Mutating a helical minibinder against an alkyl sulfatase C-terminal domain protein

The binder covers a largely helical surface of its target, an alkyl sulfatase C-terminal domain-containing protein from Bacillaceae. Leucines, a proline and a phenylalanine make up the nonpolar part of this surface, with arginines and a lysine around them. Two helices of the 93-residue binder lie across it. All structures and binding effects described here come from computation, and none has been measured.

Target sequence: MQDWMKYFVEKLNRKESLKPLLRNASLSLVLTCQNESYYMELKNNRFSWRRMKDDDNPDIWLTGDMTSISLVMEGEFLLRKAKKNGSIQLEGSLRKILLLESLFFLSRSRSVPHTG

Starting binder sequence: MKKKKEEKKKGKEEAEKEFEKVMEELEKEYDRHMEEFRKEARRILESKDDDDEDEVAREFEKVEYEAALDLVEVRLKFEDAEMEYAEKLEELD

The predicted pose of the binder on its target:
């Protein structure tokens, strides 16, 4: 899980086409998968990650199994659709959820994203 | 006193309904931009020869960047709507 997190965050930070979405934005989320919880943060135009602390209060809570989490984070399936069909648990304000969704959606390789 | 309190409560309920309507319309605008991106991405990948990977990458990256700019514009509208709602609630207090 940690190796995948490191790779994913590095991918987000490298991708030039995402820079307009990173600029002047703030976002924090806790990702829970396989009984592990990670805190991810967009601040100063850059993503970072660490293990969750008990007193964390993120903008978004995202929980799911590894298959569902991989699909949404790699942009293969939209966050809101995954929440609607029950494959993930997702809590947060609409604006923050849409920012996160757009970052995941545009982070994928050159392909047509799955519509769900 | 009950009349004044009820008028303030009714005003806050009306402001909330208008805010929710605006948020719904902005979500639809966001979805339209996402769909526009999907159509452009499909066009590029289906119309390109596999032998010119550098040109496909450049064109795809341009479309991604344009989509990101469109979504930033929607985000700014969300921020404006949230600010207007907060100001309206403050006026009703």
């Amino acid at each position: 899980m940690q190796d995948w997190m490191k790779y994913f965050v590095e991918k987000l930070n490298r991708k030039e086409s995402l820079k307009p979405l990173l600029r002047n934005a703030s976002l924090s989320l806790v990702l829970t998968c396989q009984n592990e919880s990670y805190y991810m943060e967009l601040k100063n135009n850059r993503f970072s990650w660490r293990r969750m602390k008990d007193d964390d209060n993120p903008d978004i809570w995202l929980t799911g199994d590894m298959t569902s989490i991989s699909l949404v984070m790699e942009g293969e399936f939209l966050l809101r659709k995954a929440k609607k069909n029950g494959s993930i648990q997702l809590e947060g304000s609409l604006r923050k959820i849409l920012l996160l969704e757009s970052l995941f959606f545009l982070s994928r390789s050159r392909s047509v994203p799955h519509t769900g | 006193m009950k009349k004044k309190k009820e008028e303030k409560k009714k005003g806050k309920e009306e402001a909330e309904k208008e805010f929710e309507k605006v948020m719904e319309e902005l979500e639809k605008e966001y979805d339209r931009h996402m769909e526009e991106f999907r159509k452009e991405a499909r066009r590029i990948l289906e119309s390109k020869d596999d032998d010119d990977e550098d040109e496909v990458a450049r064109e795809f990256e341009k479309v991604e960047y344009e989509a990101a700019l469109d979504l930033v514009e929607v985000r700014l509208k969300f921020e404006d709507a949230e600010m207007e709602y907060a100001e309206k609630l403050e006026e009703l207090d």

Each round mutates the best design so far, initially the starting binder, and is judged against it.

The first round tests p.Glu64Tyr in the binder's second helix, where Glu64 forms a salt bridge with target Lys15 and a hydrogen bond with Ser17. The mutation is likely a setback. Tyrosine packs against target Lys15, Leu106 and Arg108 and hydrogen-bonds to the backbone of Arg108 and Ser109, but this apparently cannot make up for the glutamate's polar pairings. Binder Leu45 also loses touch with target Arg110.

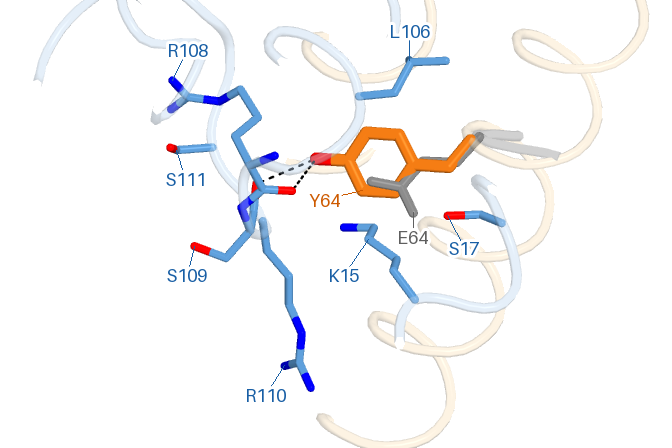
Mutation p.Glu64Tyr near target Lys15, Ser17, Leu106 and Arg108, with the old side chain gray, the new one orange and target residues blue. The close-ups each come from a single predicted structure, whose polar contacts are dashed; the text goes by what most predictions agree on, which may be fewer bonds.

Next, p.Met23Tyr replaces a first-helix methionine that only grazes target Leu94. The variant will presumably bind on par with the best design so far. Tyrosine rests against Leu94, and binder Arg38 picks up target Pro113, but these peripheral contacts seem to add little.

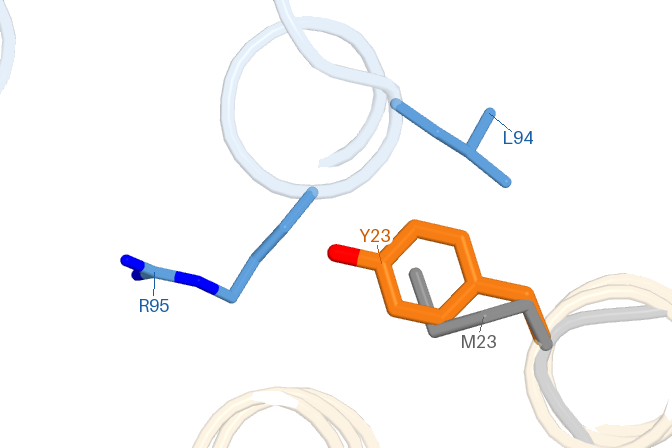
Mutation p.Met23Tyr beside target Leu94 and Arg95.

With p.Glu64Trp, the partner of target Lys15 and Ser17 becomes a tryptophan. In the model this appears to impair binding severely. No reliable binding arrangement emerges, plausibly because the indole both removes the charge and demands more room.

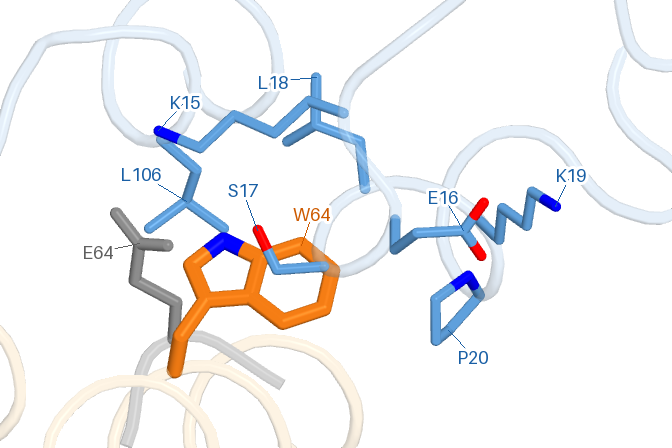
Mutation p.Glu64Trp, overlaid on the earlier design's pose, near target Lys15, Ser17 and Leu106.

In the first helix, p.Met34Phe changes a residue lying against target Phe105. The likely result is worse binding. The ring keeps Phe105 and reaches target Leu78 and Glu101, but binder Tyr30 trades packing on target Ser102 for a hydrogen bond, and binder Leu45 leaves target Arg110. A rigid ring may unsettle neighbors that flexible methionine accommodates.

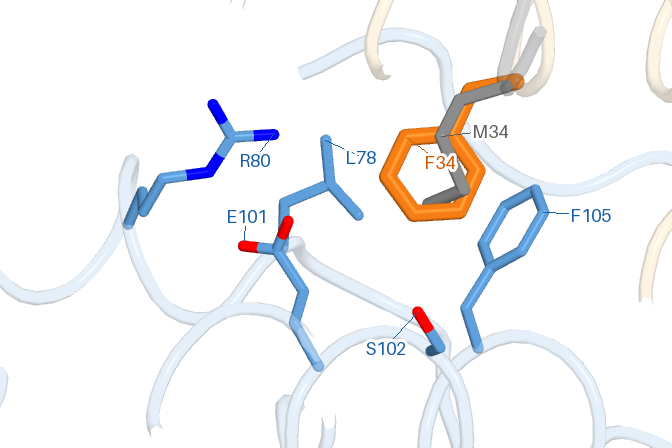
Mutation p.Met34Phe among target Leu78, Glu101 and Phe105.

Binder Ala68, changed by p.Ala68Arg, sits against target Pro20 and Leu21. This mutation is likely a major setback. The complex can no longer be modeled with confidence, which suggests that a long, charged side chain does not fit where a methyl group meets nonpolar surface.

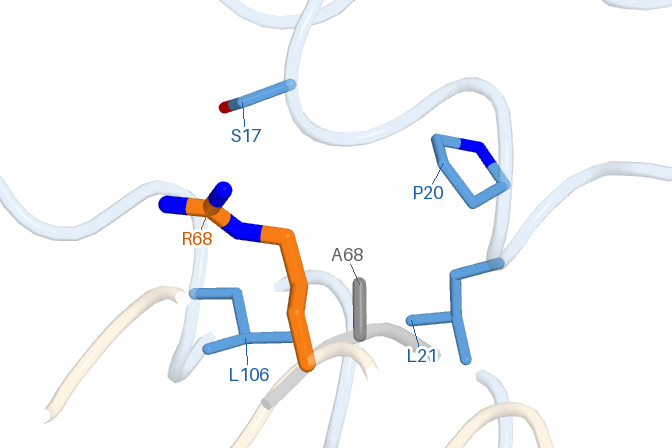
Mutation p.Ala68Arg facing target Pro20 and Leu21.

The pair p.Arg38Phe + p.Glu64Pro alters both helices, replacing an arginine that touches target Thr115 and the glutamate that pairs with target Lys15. The variant will presumably bind far more weakly. Its placement on the target is uncertain. Proline removes the salt bridge and tends to disrupt helices, although the two mutations' effects cannot be separated.

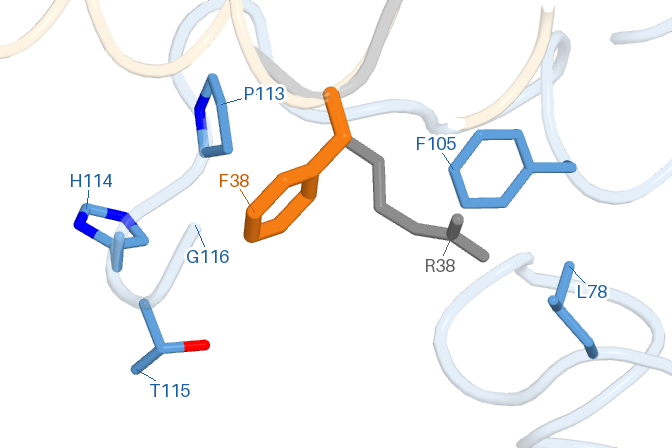
Mutation p.Arg38Phe near target Phe105, Pro113 and Thr115.

The mutation p.Leu69Asp puts an acid in place of a leucine packed against target Pro20. As modeled, it appears to impair binding. Aspartate hardly reaches the proline, and the lost nonpolar contact probably outweighs the new contacts binder Tyr65 makes with target Ser17 and the Glu16 backbone.

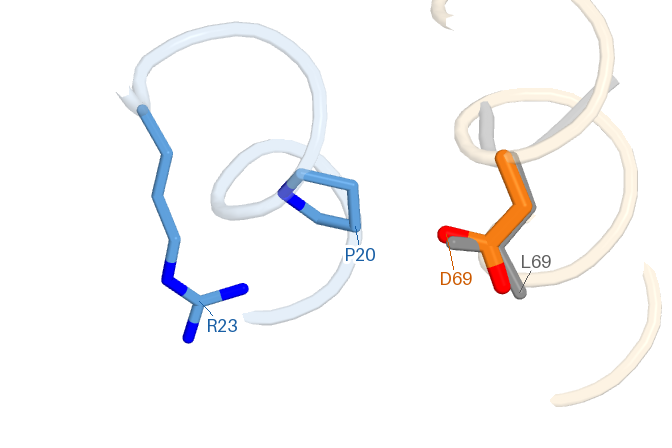
Mutation p.Leu69Asp beside target Pro20 and Arg23.

In p.Arg42Trp + p.Ala68Leu, the original arginine touches target Val112 and the alanine touches target Pro20 and Leu21. The prediction, in short, is much worse binding. No dependable complex is found. Crowding at position 68 would agree with the arginine result there, but the tryptophan may also contribute.

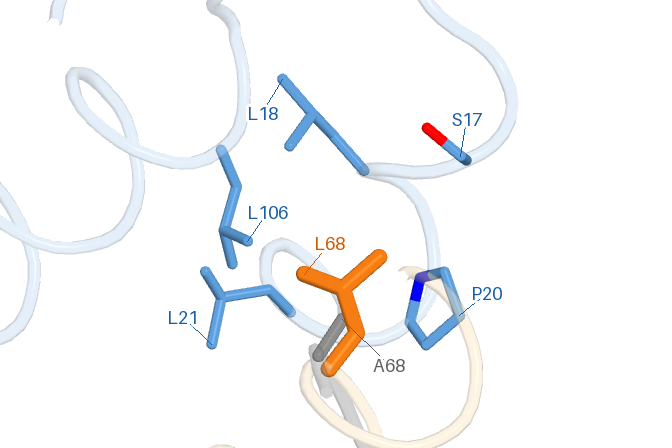
Mutation p.Ala68Leu facing target Pro20, Leu21 and Leu106.

Early in the second helix, p.Ala57Lys replaces an alanine that touches target Arg110. This is likely a wash. Lysine finds no lasting partner, while binder Tyr65 gains contact with target Ser17. The alanine's contact seems dispensable.

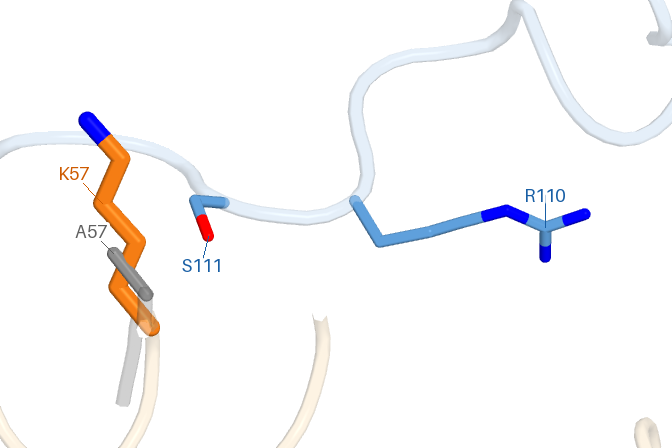
Mutation p.Ala57Lys near target Arg110 and Ser111.

A charge reversal, p.Glu27Arg, affects a glutamate that forms a salt bridge with target Arg80 and leans on Leu94. The variant will presumably show far weaker binding. The model settles on no trustworthy arrangement, probably because attraction to Arg80 has become repulsion.

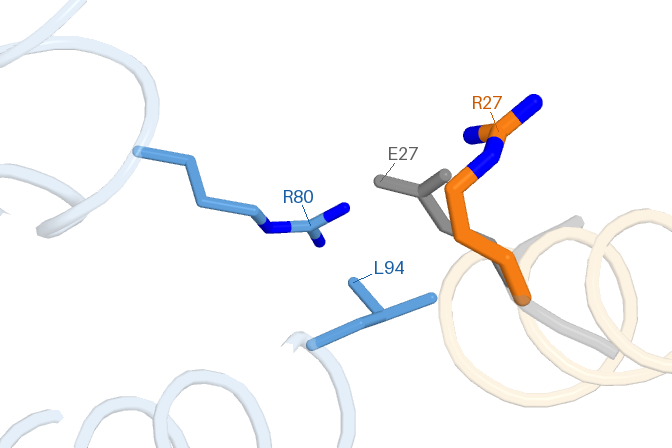
Mutation p.Glu27Arg beside target Arg80 and Leu94.

One turn along, p.Asp31Trp replaces the other acid paired with target Arg80. This appears to impair modeled binding greatly. Again the binder cannot be placed reliably. Arg80 seems to need both acids, though the bulk of tryptophan could also be responsible.

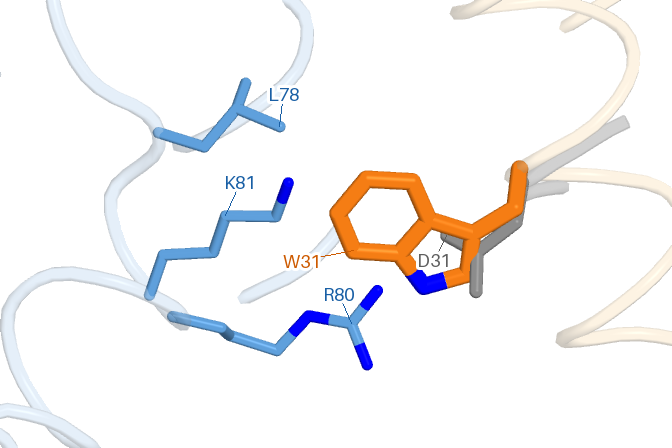
Mutation p.Asp31Trp near target Leu78, Arg80 and Lys81.

Late in the second helix, p.Glu82Lys reverses the charge of a residue that forms a salt bridge with target Arg95. The likely outcome is no appreciable change in binding, even though the lysine lies close to the positive arginine. Perhaps this bridge is exposed enough to matter little, or binder Glu79, also paired with Arg95, suffices.

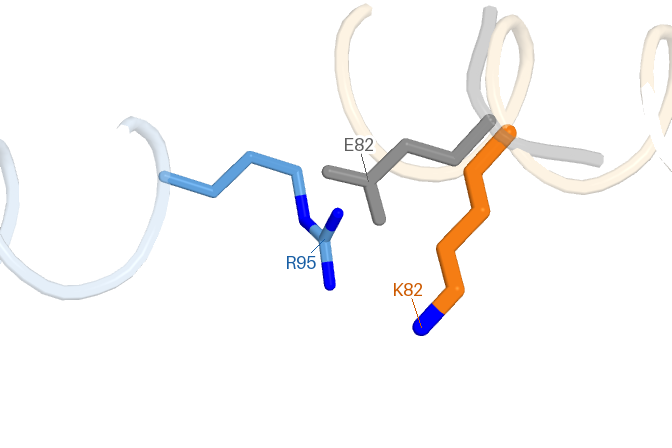
Mutation p.Glu82Lys beside target Arg95.

The mutation p.Val72Ile adds one carbon to a valine packed against target Pro20 and Leu21. It is likely a severe setback. No convincing complex results, and so large a response to so small a change suggests a very tight fit.

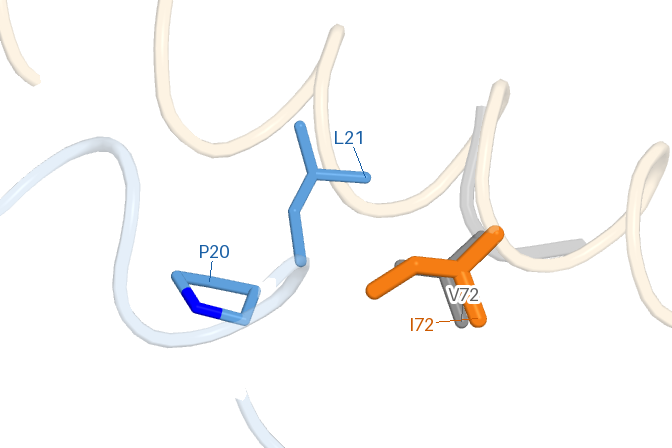
Mutation p.Val72Ile against target Pro20 and Leu21.

The combination p.Glu64Lys + p.Val72Ile changes that same valine along with the glutamate bonded to target Lys15 and Ser17. The variant will presumably bind much more weakly. Its position on the target is unresolved. Lysine might repel Lys15, but isoleucine alone already gives this outcome, so the round says little about position 64.

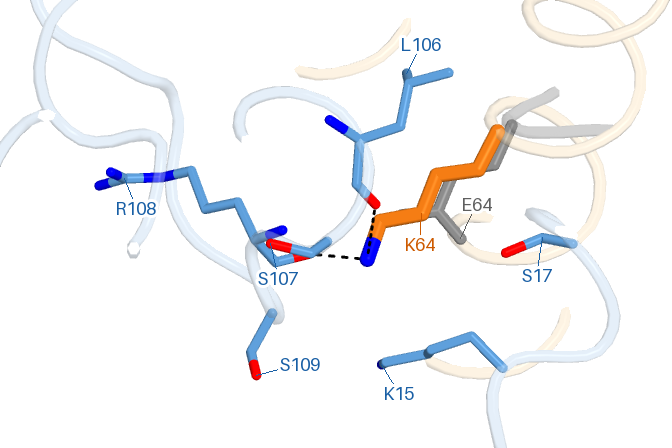
Mutation p.Glu64Lys near target Lys15, Ser17 and Arg108.

With p.Arg38Lys, the binder arginine touching target Thr115 gives way to another positive residue. In the model this appears to enhance binding greatly, and the variant becomes the best design so far. Lysine leaves Thr115 and packs against target Phe105 and Pro113. Its slimmer, unbranched chain may settle more easily on these nonpolar rings.

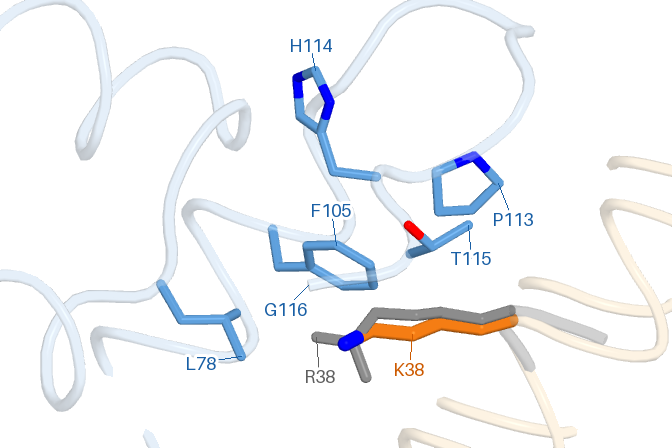
Mutation p.Arg38Lys near target Phe105, Pro113 and Thr115.

On this new background, p.Phe78Met replaces a ring resting on target Leu94, Arg95 and Leu98. The likely result is better binding, and the mutation is kept. Methionine touches the same residues, and binder Arg75 now packs against target Arg95. The contacts hardly explain the gain, though a flexible chain may follow this surface more closely.

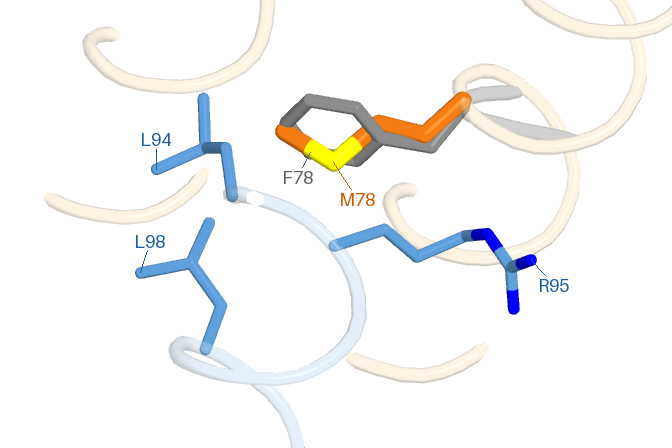
Mutation p.Phe78Met against target Leu94, Arg95 and Leu98.

In p.Tyr65Ile + p.Arg75Asn, the tyrosine lies on target Pro20, while the arginine hydrogen-bonds to the backbone of target Leu21 and Arg23 and touches Arg95. The pair is likely an improvement, and both mutations are carried forward. Ile65 packs against target Ser17, and Asn75 hydrogen-bonds to Arg95, which loses its salt bridge with binder Glu79. Binder Leu71 and Val72 gain contacts with target Ser102 and Asn24, respectively. Removing a positive charge beside Arg95 may help, but neither mutation can be credited alone.

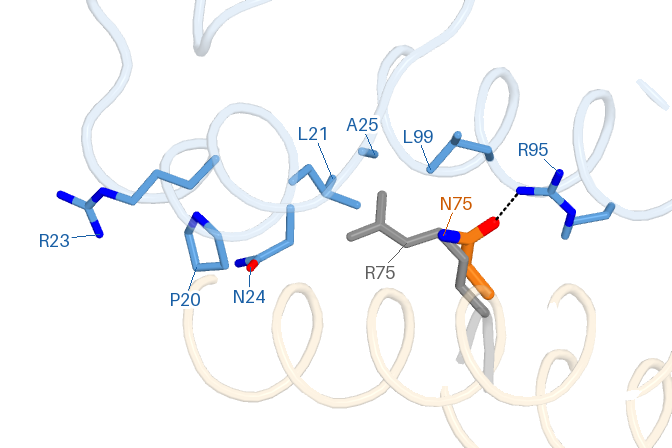
Mutation p.Arg75Asn among target Leu21, Arg23, Asn24 and Arg95.

The pair p.Phe37His + p.Glu79Leu replaces a phenylalanine packed on target Phe105 and Leu106 and a glutamate resting against target Arg95. The variant will presumably bind far more weakly than the best design so far. It yields no credible docking. Histidine makes a nonpolar contact more polar and leucine removes an acid beside an arginine, so either could be responsible.

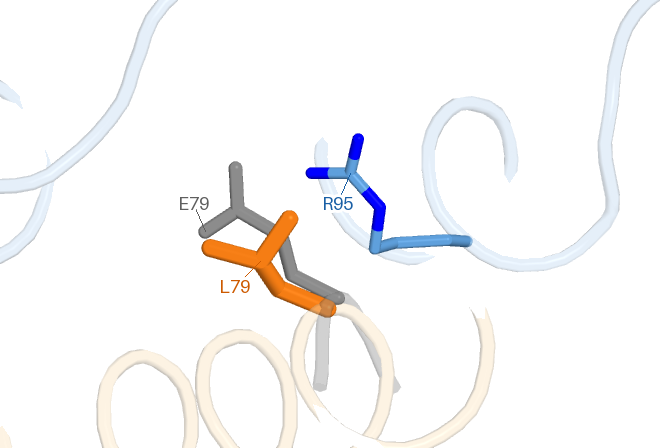
Mutation p.Glu79Leu, overlaid on the earlier design's pose, beside target Arg95.

The best design overall carries p.Arg38Lys + p.Tyr65Ile + p.Arg75Asn + p.Phe78Met. Its interface is modeled with confidence, and it is predicted to bind far better than the starting binder.

Final binder sequence: MKKKKEEKKKGKEEAEKEFEKVMEELEKEYDRHMEEFKKEARRILESKDDDDEDEVAREFEKVEIEAALDLVEVNLKMEDAEMEYAEKLEELD

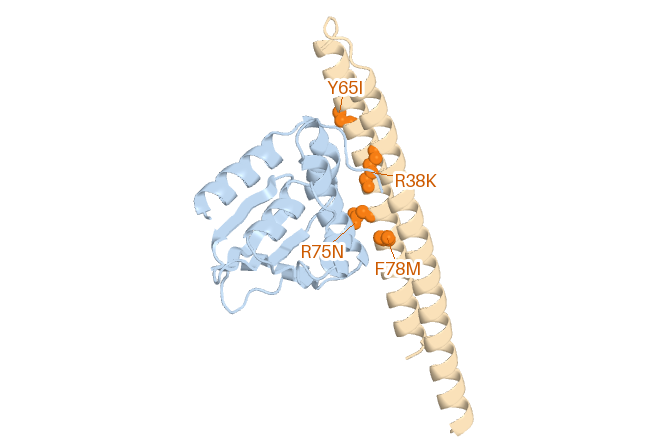
The final complex, with the target pale blue, the binder pale orange and the side chains that differ from the start as orange spheres.

The predictions favor a binder that keeps acids at positions 27 and 31 for target Arg80, and glutamate at 64 for target Lys15 and Ser17. Target Pro20 and Leu21 appear to want a close nonpolar fit, with small Ala68 and Val72 against both and Leu69 beside the proline. Binder Tyr30, never mutated here, packs on target Leu98 and Ser102 and hydrogen-bonds to their backbone.

Elsewhere the predictions favor slender, flexible chains: Met34 and Lys38 alongside binder Phe37 on target Phe105, and Met78 on target Leu94, Arg95 and Leu98. Binder Ile65 and Asn75 are supported only as a pair, and positions 23, 57 and 82 tolerate the substitutions tried. The changes to avoid are replacing the acids that face target Arg80 and Lys15, enlarging binder positions 68 or 72, putting an acid at 69, and adding an aromatic ring at 34 or 64 merely because it reaches more of the target.